Shaping a minibinder against a Sphingobacterium cyclic nucleotide-binding domain-containing protein

The binder covered a mostly helical surface near the C-terminus of its target, a cyclic nucleotide-binding domain-containing protein from Sphingobacterium. Lysines and arginines surrounded an exposed tyrosine there, with a pair of asparagines to one side.

Target sequence: MEKFRSQVVKLLQCEASSNALLSMTKVQHFDKNKIYCRDRDRCQQWCYVLDGLVGALYYYENHPPYMHWMTLPGQSFTGTKHEYSDSSHDLDIYILKDTRLAVIHLAELRRLMEIHAPIMRLINILRQRRSTIGDLKLRVMSHPPTERYRETLKHLPAIPATLNNKQLAQYLNIDPKTLYRSRRQELGR

Starting 66-residue minibinder: SEEEREDEEFALFEADDAYRDGDLTAEEAADYVADKGVDEDVAEAFLEYLENGTFSDIFEFIAENR

This is the structural model for those sequences.
Amino acid sequence: MEKFRSQVVKLLQCEASSNALLSMTKVQHFDKNKIYCRDRDRCQQWCYVLDGLVGALYYYENHPPYMHWMTLPGQSFTGTKHEYSDSSHDLDIYILKDTRLAVIHLAELRRLMEIHAPIMRLINILRQRRSTIGDLKLRVMSHPPTERYRETLKHLPAIPATLNNKQLAQYLNIDPKTLYRSRRQELGR
Amino acid sequence: SEEEREDEEFALFEADDAYRDGDLTAEEAADYVADKGVDEDVAEAFLEYLENGTFSDIFEFIAENR
Repeated sequence: MEKFRSQVVKLLQCEASSNALLSMTKVQHFDKNKIYCRDRDRCQQWCYVLDGLVGALYYYENHPPYMHWMTLPGQSFTGTKHEYSDSSHDLDIYILKDTRLAVIHLAELRRLMEIHAPIMRLINILRQRRSTIGDLKLRVMSHPPTERYRETLKHLPAIPATLNNKQLAQYLNIDPKTLYRSRRQELGR
Repeated sequence: SEEEREDEEFALFEADDAYRDGDLTAEEAADYVADKGVDEDVAEAFLEYLENGTFSDIFEFIAENR
């Protein structure tokens, strides 16, 4: 909470808005490999990653899971499609490392956004950053599988710096052996 | 065969990843690669690499122990 409090105060630059947001927020701890939310659950929560790592997996029949998105410290996600939706994701949301989340119920967040312009602005910035990462991932995924690792290093360097190789192959929707070859090639080995 | 060699290299790559992520102990990682067909001498060197850092990264280990 203290780390999140410090960040909220700096970002909002408004004590009343910061106190309102913090009063409705809880810090929760999750062990690695826990399911935060299943694809059919209506997890009506907004989450901010304080530390750790969260990933959303889509399951194909008879295919390795695809990691549609991931959330790093300083980023946010919802248990629904987005902050203004009550609809569940079609994804399983997993805790990929021991993680601390700042959590608020979506109904309370929406109420605060209507009352506090600084909170609305913060949420819009975090959503736009998420959208930008999604757009860059679409650019990476437009390349053949053998090129995606190099393109990820170019456009989204935090991703390969954070994910292990199994997770990175899932994120890029490539065969893990293709990832091994691609990484070997980038090192010149 | 070349494909078998690459499969063995990939097993080392996977096991190193799992060890660093905390999913396997060094001994479990060495057992894993041996079960995948990595020669016992290489698996033993791999265990030493994981425990003692005898190489800078997994790609260097694989290159030197092919």

All structures and rankings here were computed, so they describe the predicted quality of an interface, with no experiment behind them.

Binder helix 1 lay across the site. Its E6, D7 and E9 formed salt bridges among target K177, R181 and R184, F10 and F13 leaned on target Y180, and D17 hydrogen-bonded to target N165 and K166. Binder D21 and the loop residue D23 reached target K32, while F59 and I62 met Y180 from helix 4. Throughout, K32 and residues numbered 160 or above belong to the target, and all others to the binder.

The first variant, E6D, D7F, D17N and E60R, ranked far worse than the start. It had no reliable placement on the target, so its contacts could not be read. Losing acidic groups opposite so basic a surface was a plausible cause.

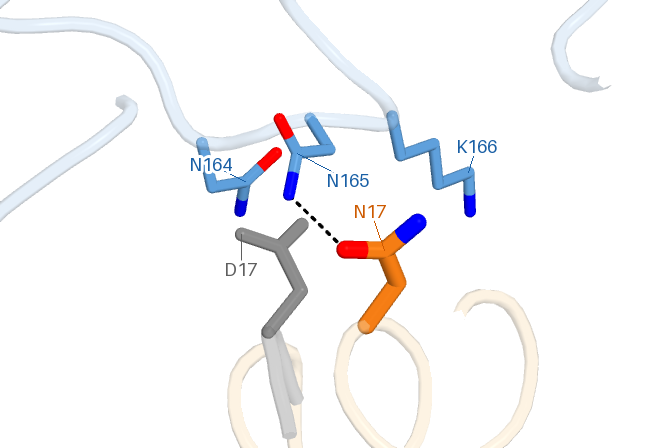
D17N near target N164, N165 and K166, with the old side chain gray, the new one orange and target residues blue. Throughout, dashed lines are the polar contacts of just the one model drawn; the description keeps to bonds found in a majority of the models.

F10V, E14M, E60D and A63D together ranked better and became the current lead. In helix 1, V10 kept the phenylalanine's partners, while M14 settled against target N165, K166 and P176, where glutamate had made no lasting contact. In helix 4, D60 formed a salt bridge with R189, and D63 with R184 and R189, although E6 and E9 lost R184. Either the added nonpolar contact or the new charge pairs could have driven the gain.

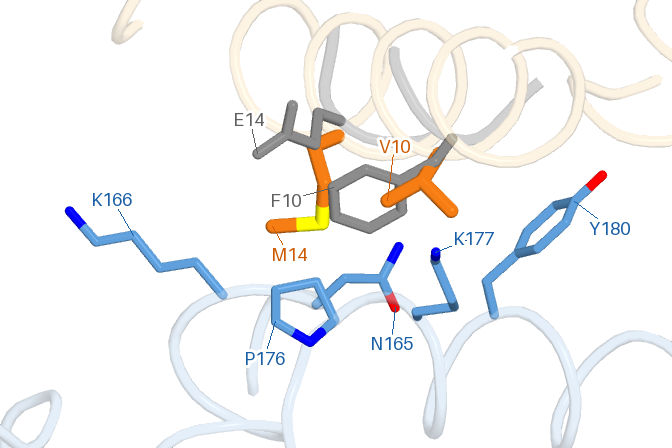
F10V and E14M with target N165, K166, P176, K177 and Y180.

Combining the reversions V10F and M14E with A15G and D57S gave a worse rank. Position 10 again kept its partners, but E14 gave up the methionine's contacts. That suggested M14 was useful, though glycine at position 15 may also have loosened helix 1.

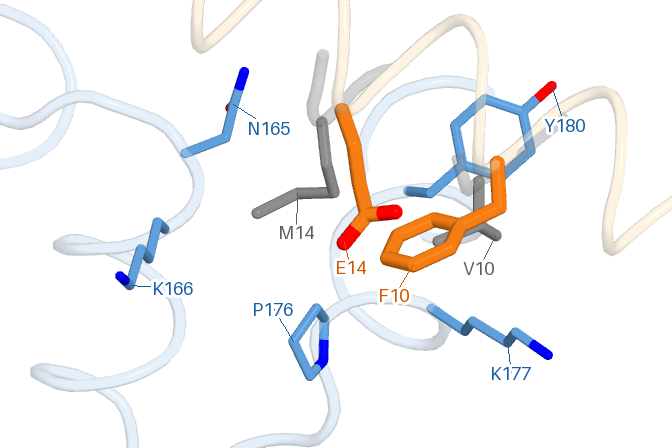
V10F and M14E with target N165, K166, P176, K177 and Y180.

With E6R, F59W, I62V and D63P, the design ranked far worse and could not be placed with confidence. E6 had paired with target R181, and D63 with R184 and R189. Arginine probably brought repulsion, while proline removed a charge and may have distorted helix 4.

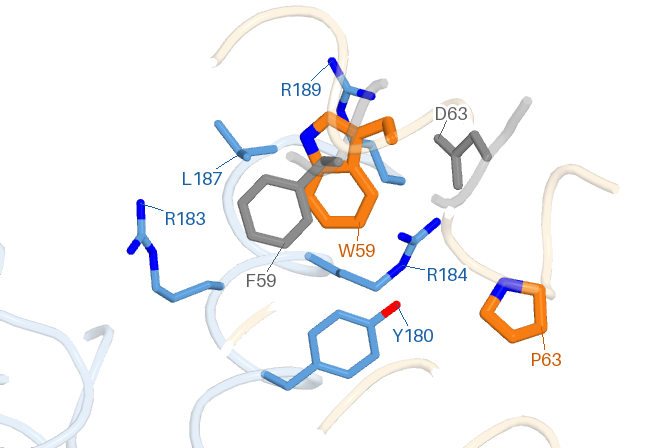
F59W and D63P, laid onto the earlier design's pose, near target Y180, R183, R184, L187 and R189.

E9S, D17E and F59S also ranked far worse, leaving the binding mode uncertain. E9 had hydrogen-bonded to target Y180, and F59 had rested against Y180, L187 and nearby arginines. Serine was probably too short for either role.

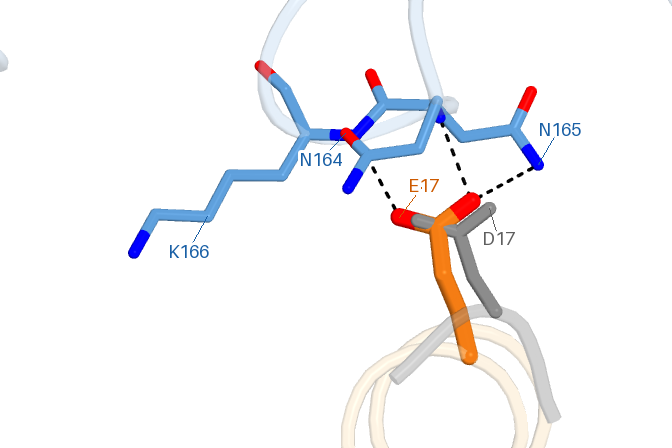
D17E beside target N164, N165 and K166.

The variant carrying D17R, D23E and I62M ranked far worse, again without a dependable model of the complex. The likeliest cause was R17, a long cation replacing a compact acceptor of hydrogen bonds from the target backbone, but it was not tested alone.

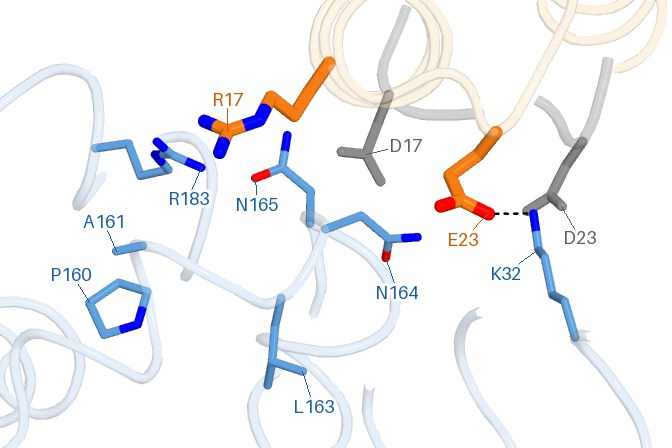
D17R and D23E among target K32, P160, A161, L163, N164, N165 and R183.

On its own, D17N ranked worse. Asparagine kept the hydrogen bond to the backbone of target N165 but lost those to its side chain and to the K166 backbone. An amide of the same size apparently replaced the carboxylate poorly, and a new salt bridge from binder D57 to R189 did not compensate.

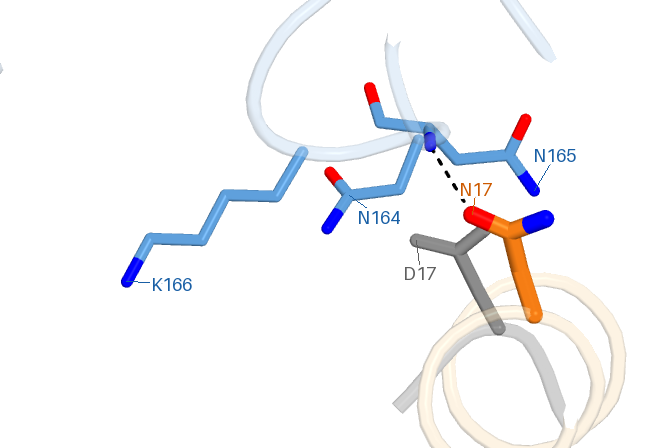
D17N beside target N164, N165 and K166.

E6Q, M14Q, D23Q and F59Y produced a far worse rank. The glutamines at 6 and 23 forfeited salt bridges to target R181 and K32, and Q14 retained only P176. Y59 gained a hydrogen bond to R183, evidently too little to offset the losses.

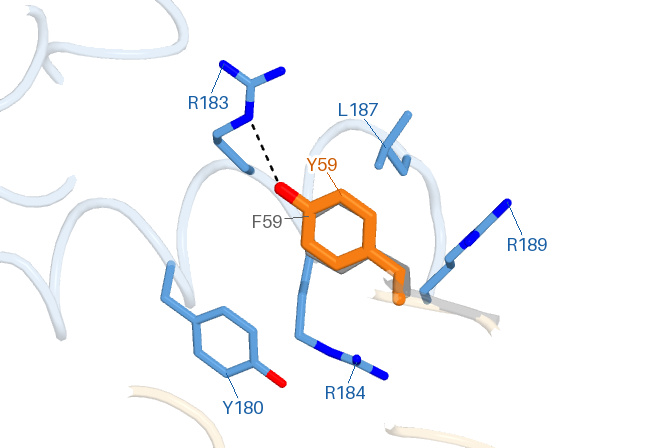
F59Y with target Y180, R183, R184, L187 and R189.

Next came D21S, K36R and E64A, which ranked better and were carried forward. At the end of helix 1, S21 kept the aspartate's hydrogen bonds to target K32 and N164 but not its salt bridge to K32. Positions 36 and 64 had no lasting target contact before or after. Elsewhere, D23 gained a hydrogen bond to N164 and D57 paired with R189, while F59 lost R183 and D17 lost its bonds to the N165 side chain and K166 backbone. This mixed exchange did not clearly explain the improvement.

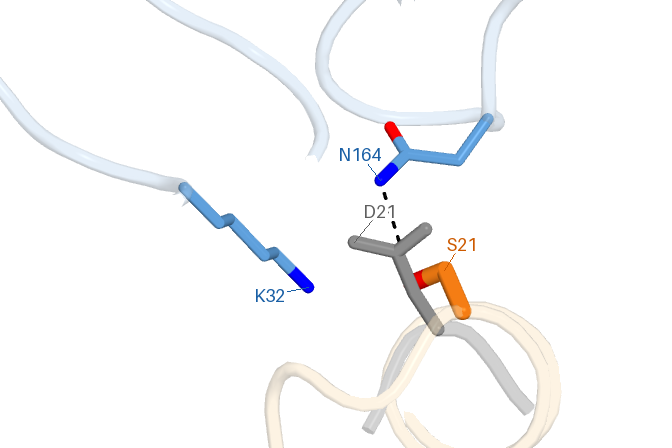
D21S with target K32 and N164.

E8K left the rank essentially unchanged and was not kept. Neither side chain at this helix 1 position engaged the target, which probably explained why a charge reversal was tolerated.

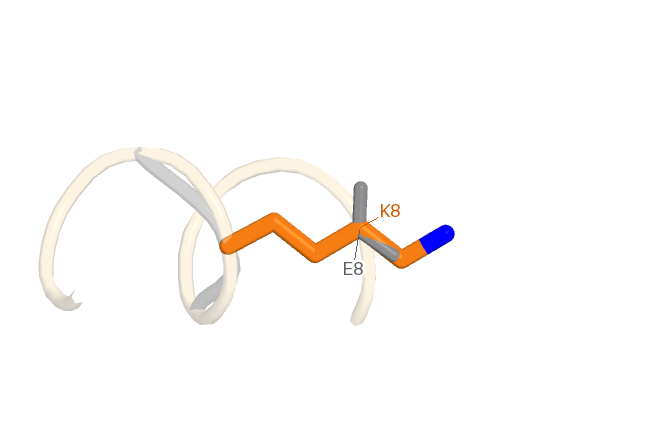
E8K, with no target residue close enough to be drawn.

E3W, E9P, D60E and I62L ranked far worse than the current lead. P9 still touched target Y180 but lost the hydrogen bond, and proline may have strained helix 1. The longer E60 lost the salt bridge to R189. L62 stayed against Y180, and W3 found no stable partner.

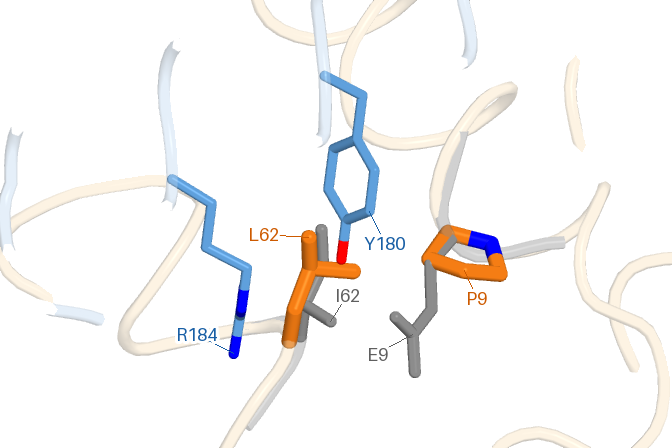
I62L and E9P with target Y180 and R184.

The loop mutation D39E ranked about level with the current lead and was set aside. It preserved the charge at a position where neither residue held on to the target.

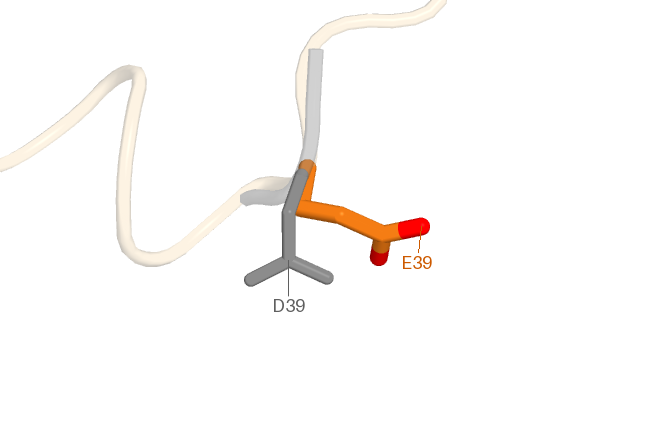
D39E, with no target residue near enough to show.

A variant with E6M, M14E, D17E and S21Y ranked far worse. M6 lost the salt bridge to target R181, E14 hydrogen-bonded to N165 but left K166 and P176, and Y21 lost the serine's hydrogen bonds to K32 and N164. New salt bridges from E17 to R183 and E9 to R184 did not rescue it. Bulkier residues may have fitted poorly against the target's asparagines.

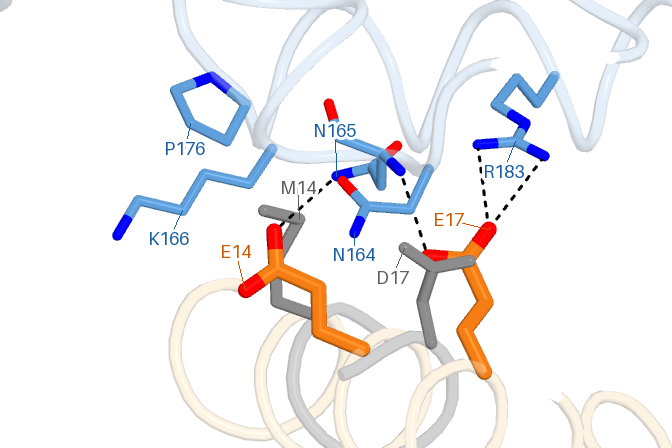
D17E and M14E with target N164, N165, K166, P176 and R183.

F13L alone ranked worse. In the middle of helix 1, leucine still reached target N165 and Y180 but no longer L179 or R183, and S21 and D23 lost their hydrogen bonds to N164. The larger ring seemed both to fill this space and to help position the end of the helix.

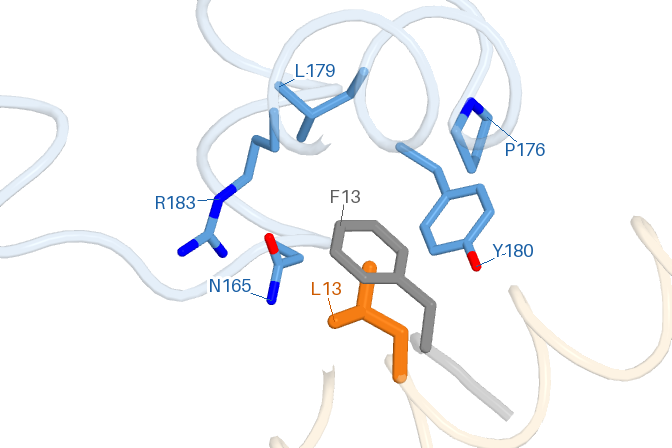
F13L with target N165, P176, L179, Y180 and R183.

Mutating F13D, D23A, F59K and D60N together gave a far worse rank and no trustworthy placement. Both phenylalanines beside target Y180 became charged, and the acids facing K32 and R189 disappeared, so nonpolar contact and charge pairing probably suffered together.

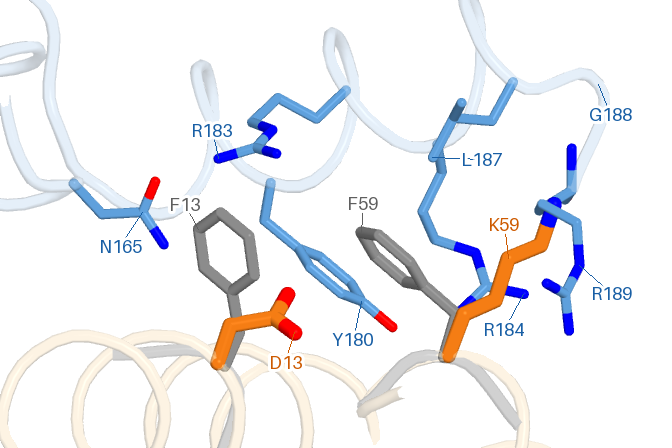
F13D and F59K, laid onto the earlier design's pose, near target N165, Y180, R183, R184, L187, G188 and R189.

D17S ranked better and became the current lead. Serine kept the hydrogen bond to the backbone of target N165 and shed the contact with N164, while the F13 backbone gained a hydrogen bond to N165. Aspartate had already lost its other hydrogen bonds in this background, so there was less to give up than with D17N. A smaller side chain may also have let the helix sit closer than asparagine would.

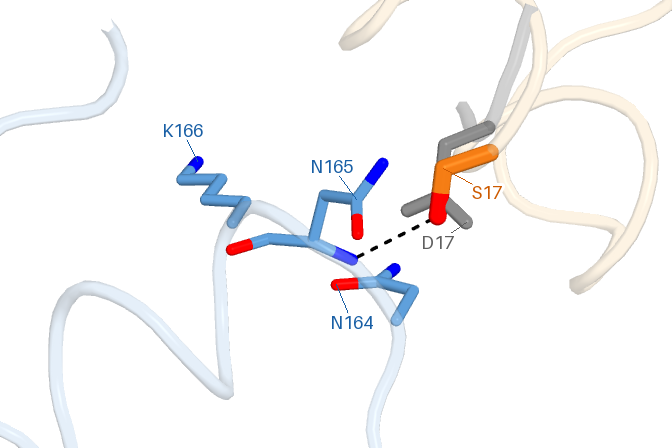
D17S beside target N164, N165 and K166.

E6R, D7E, D23K and D57I ranked far worse, and the complex could not be modelled with confidence. E6, D23 and D57 had paired with target R181, K32 and R189. Reversing or removing those charges probably cost attraction and added repulsion.

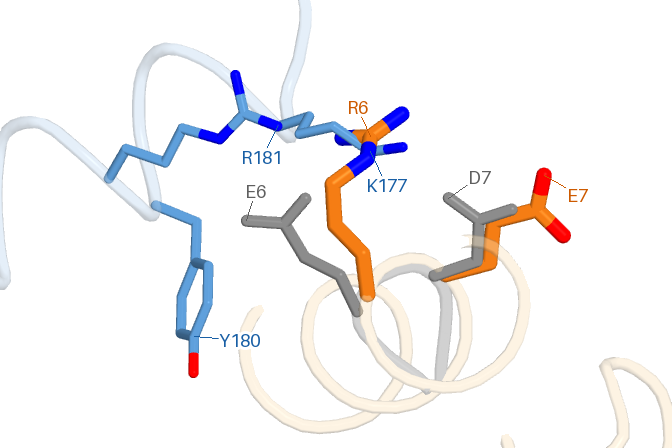
E6R and D7E, laid onto the earlier design's pose, near target K177, Y180 and R181.

The best design overall was the D17S variant, which ranked far better than the start and had a confident predicted interface. It carried F10V, E14M, D17S, D21S, K36R, E60D, A63D and E64A.

Final sequence: SEEEREDEEVALFMADSAYRSGDLTAEEAADYVADRGVDEDVAEAFLEYLENGTFSDIFDFIDANR

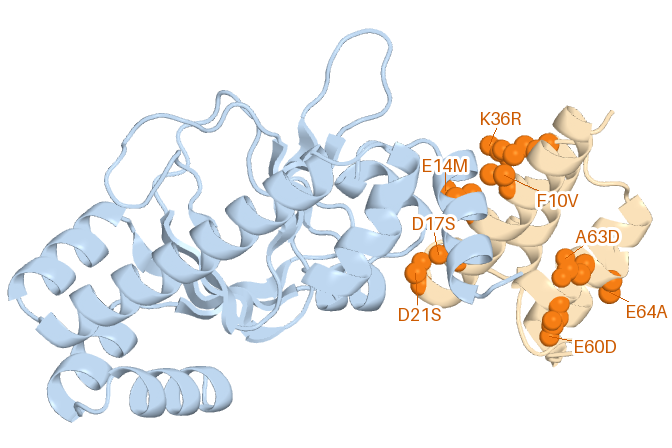
The final complex, with the target pale blue, the binder pale orange and side chains that differ from the start as orange spheres.

The predictions favored a nonpolar center around target Y180 and P176, supplied by binder V10, F13, M14, F59 and I62. The clearest evidence was for phenylalanine over leucine at 13, since the others changed only in combinations. Against target N164 and N165, they favored small hydrogen-bonding residues at 17 and 21, with serine's benefit isolated only at 17.

Around that center, they favored acids: E6 and D7 facing target R181 and K177, E9 bonding to Y180, D23 facing K32, and D57, D60 and D63 facing R189, with D63 also reaching R184. Judging from the combined variants, the changes to avoid were positive or neutral replacements for those acids, proline in the contacting helices, bulky residues at 17 or 21, and charged or small polar residues in place of F13, M14 or F59.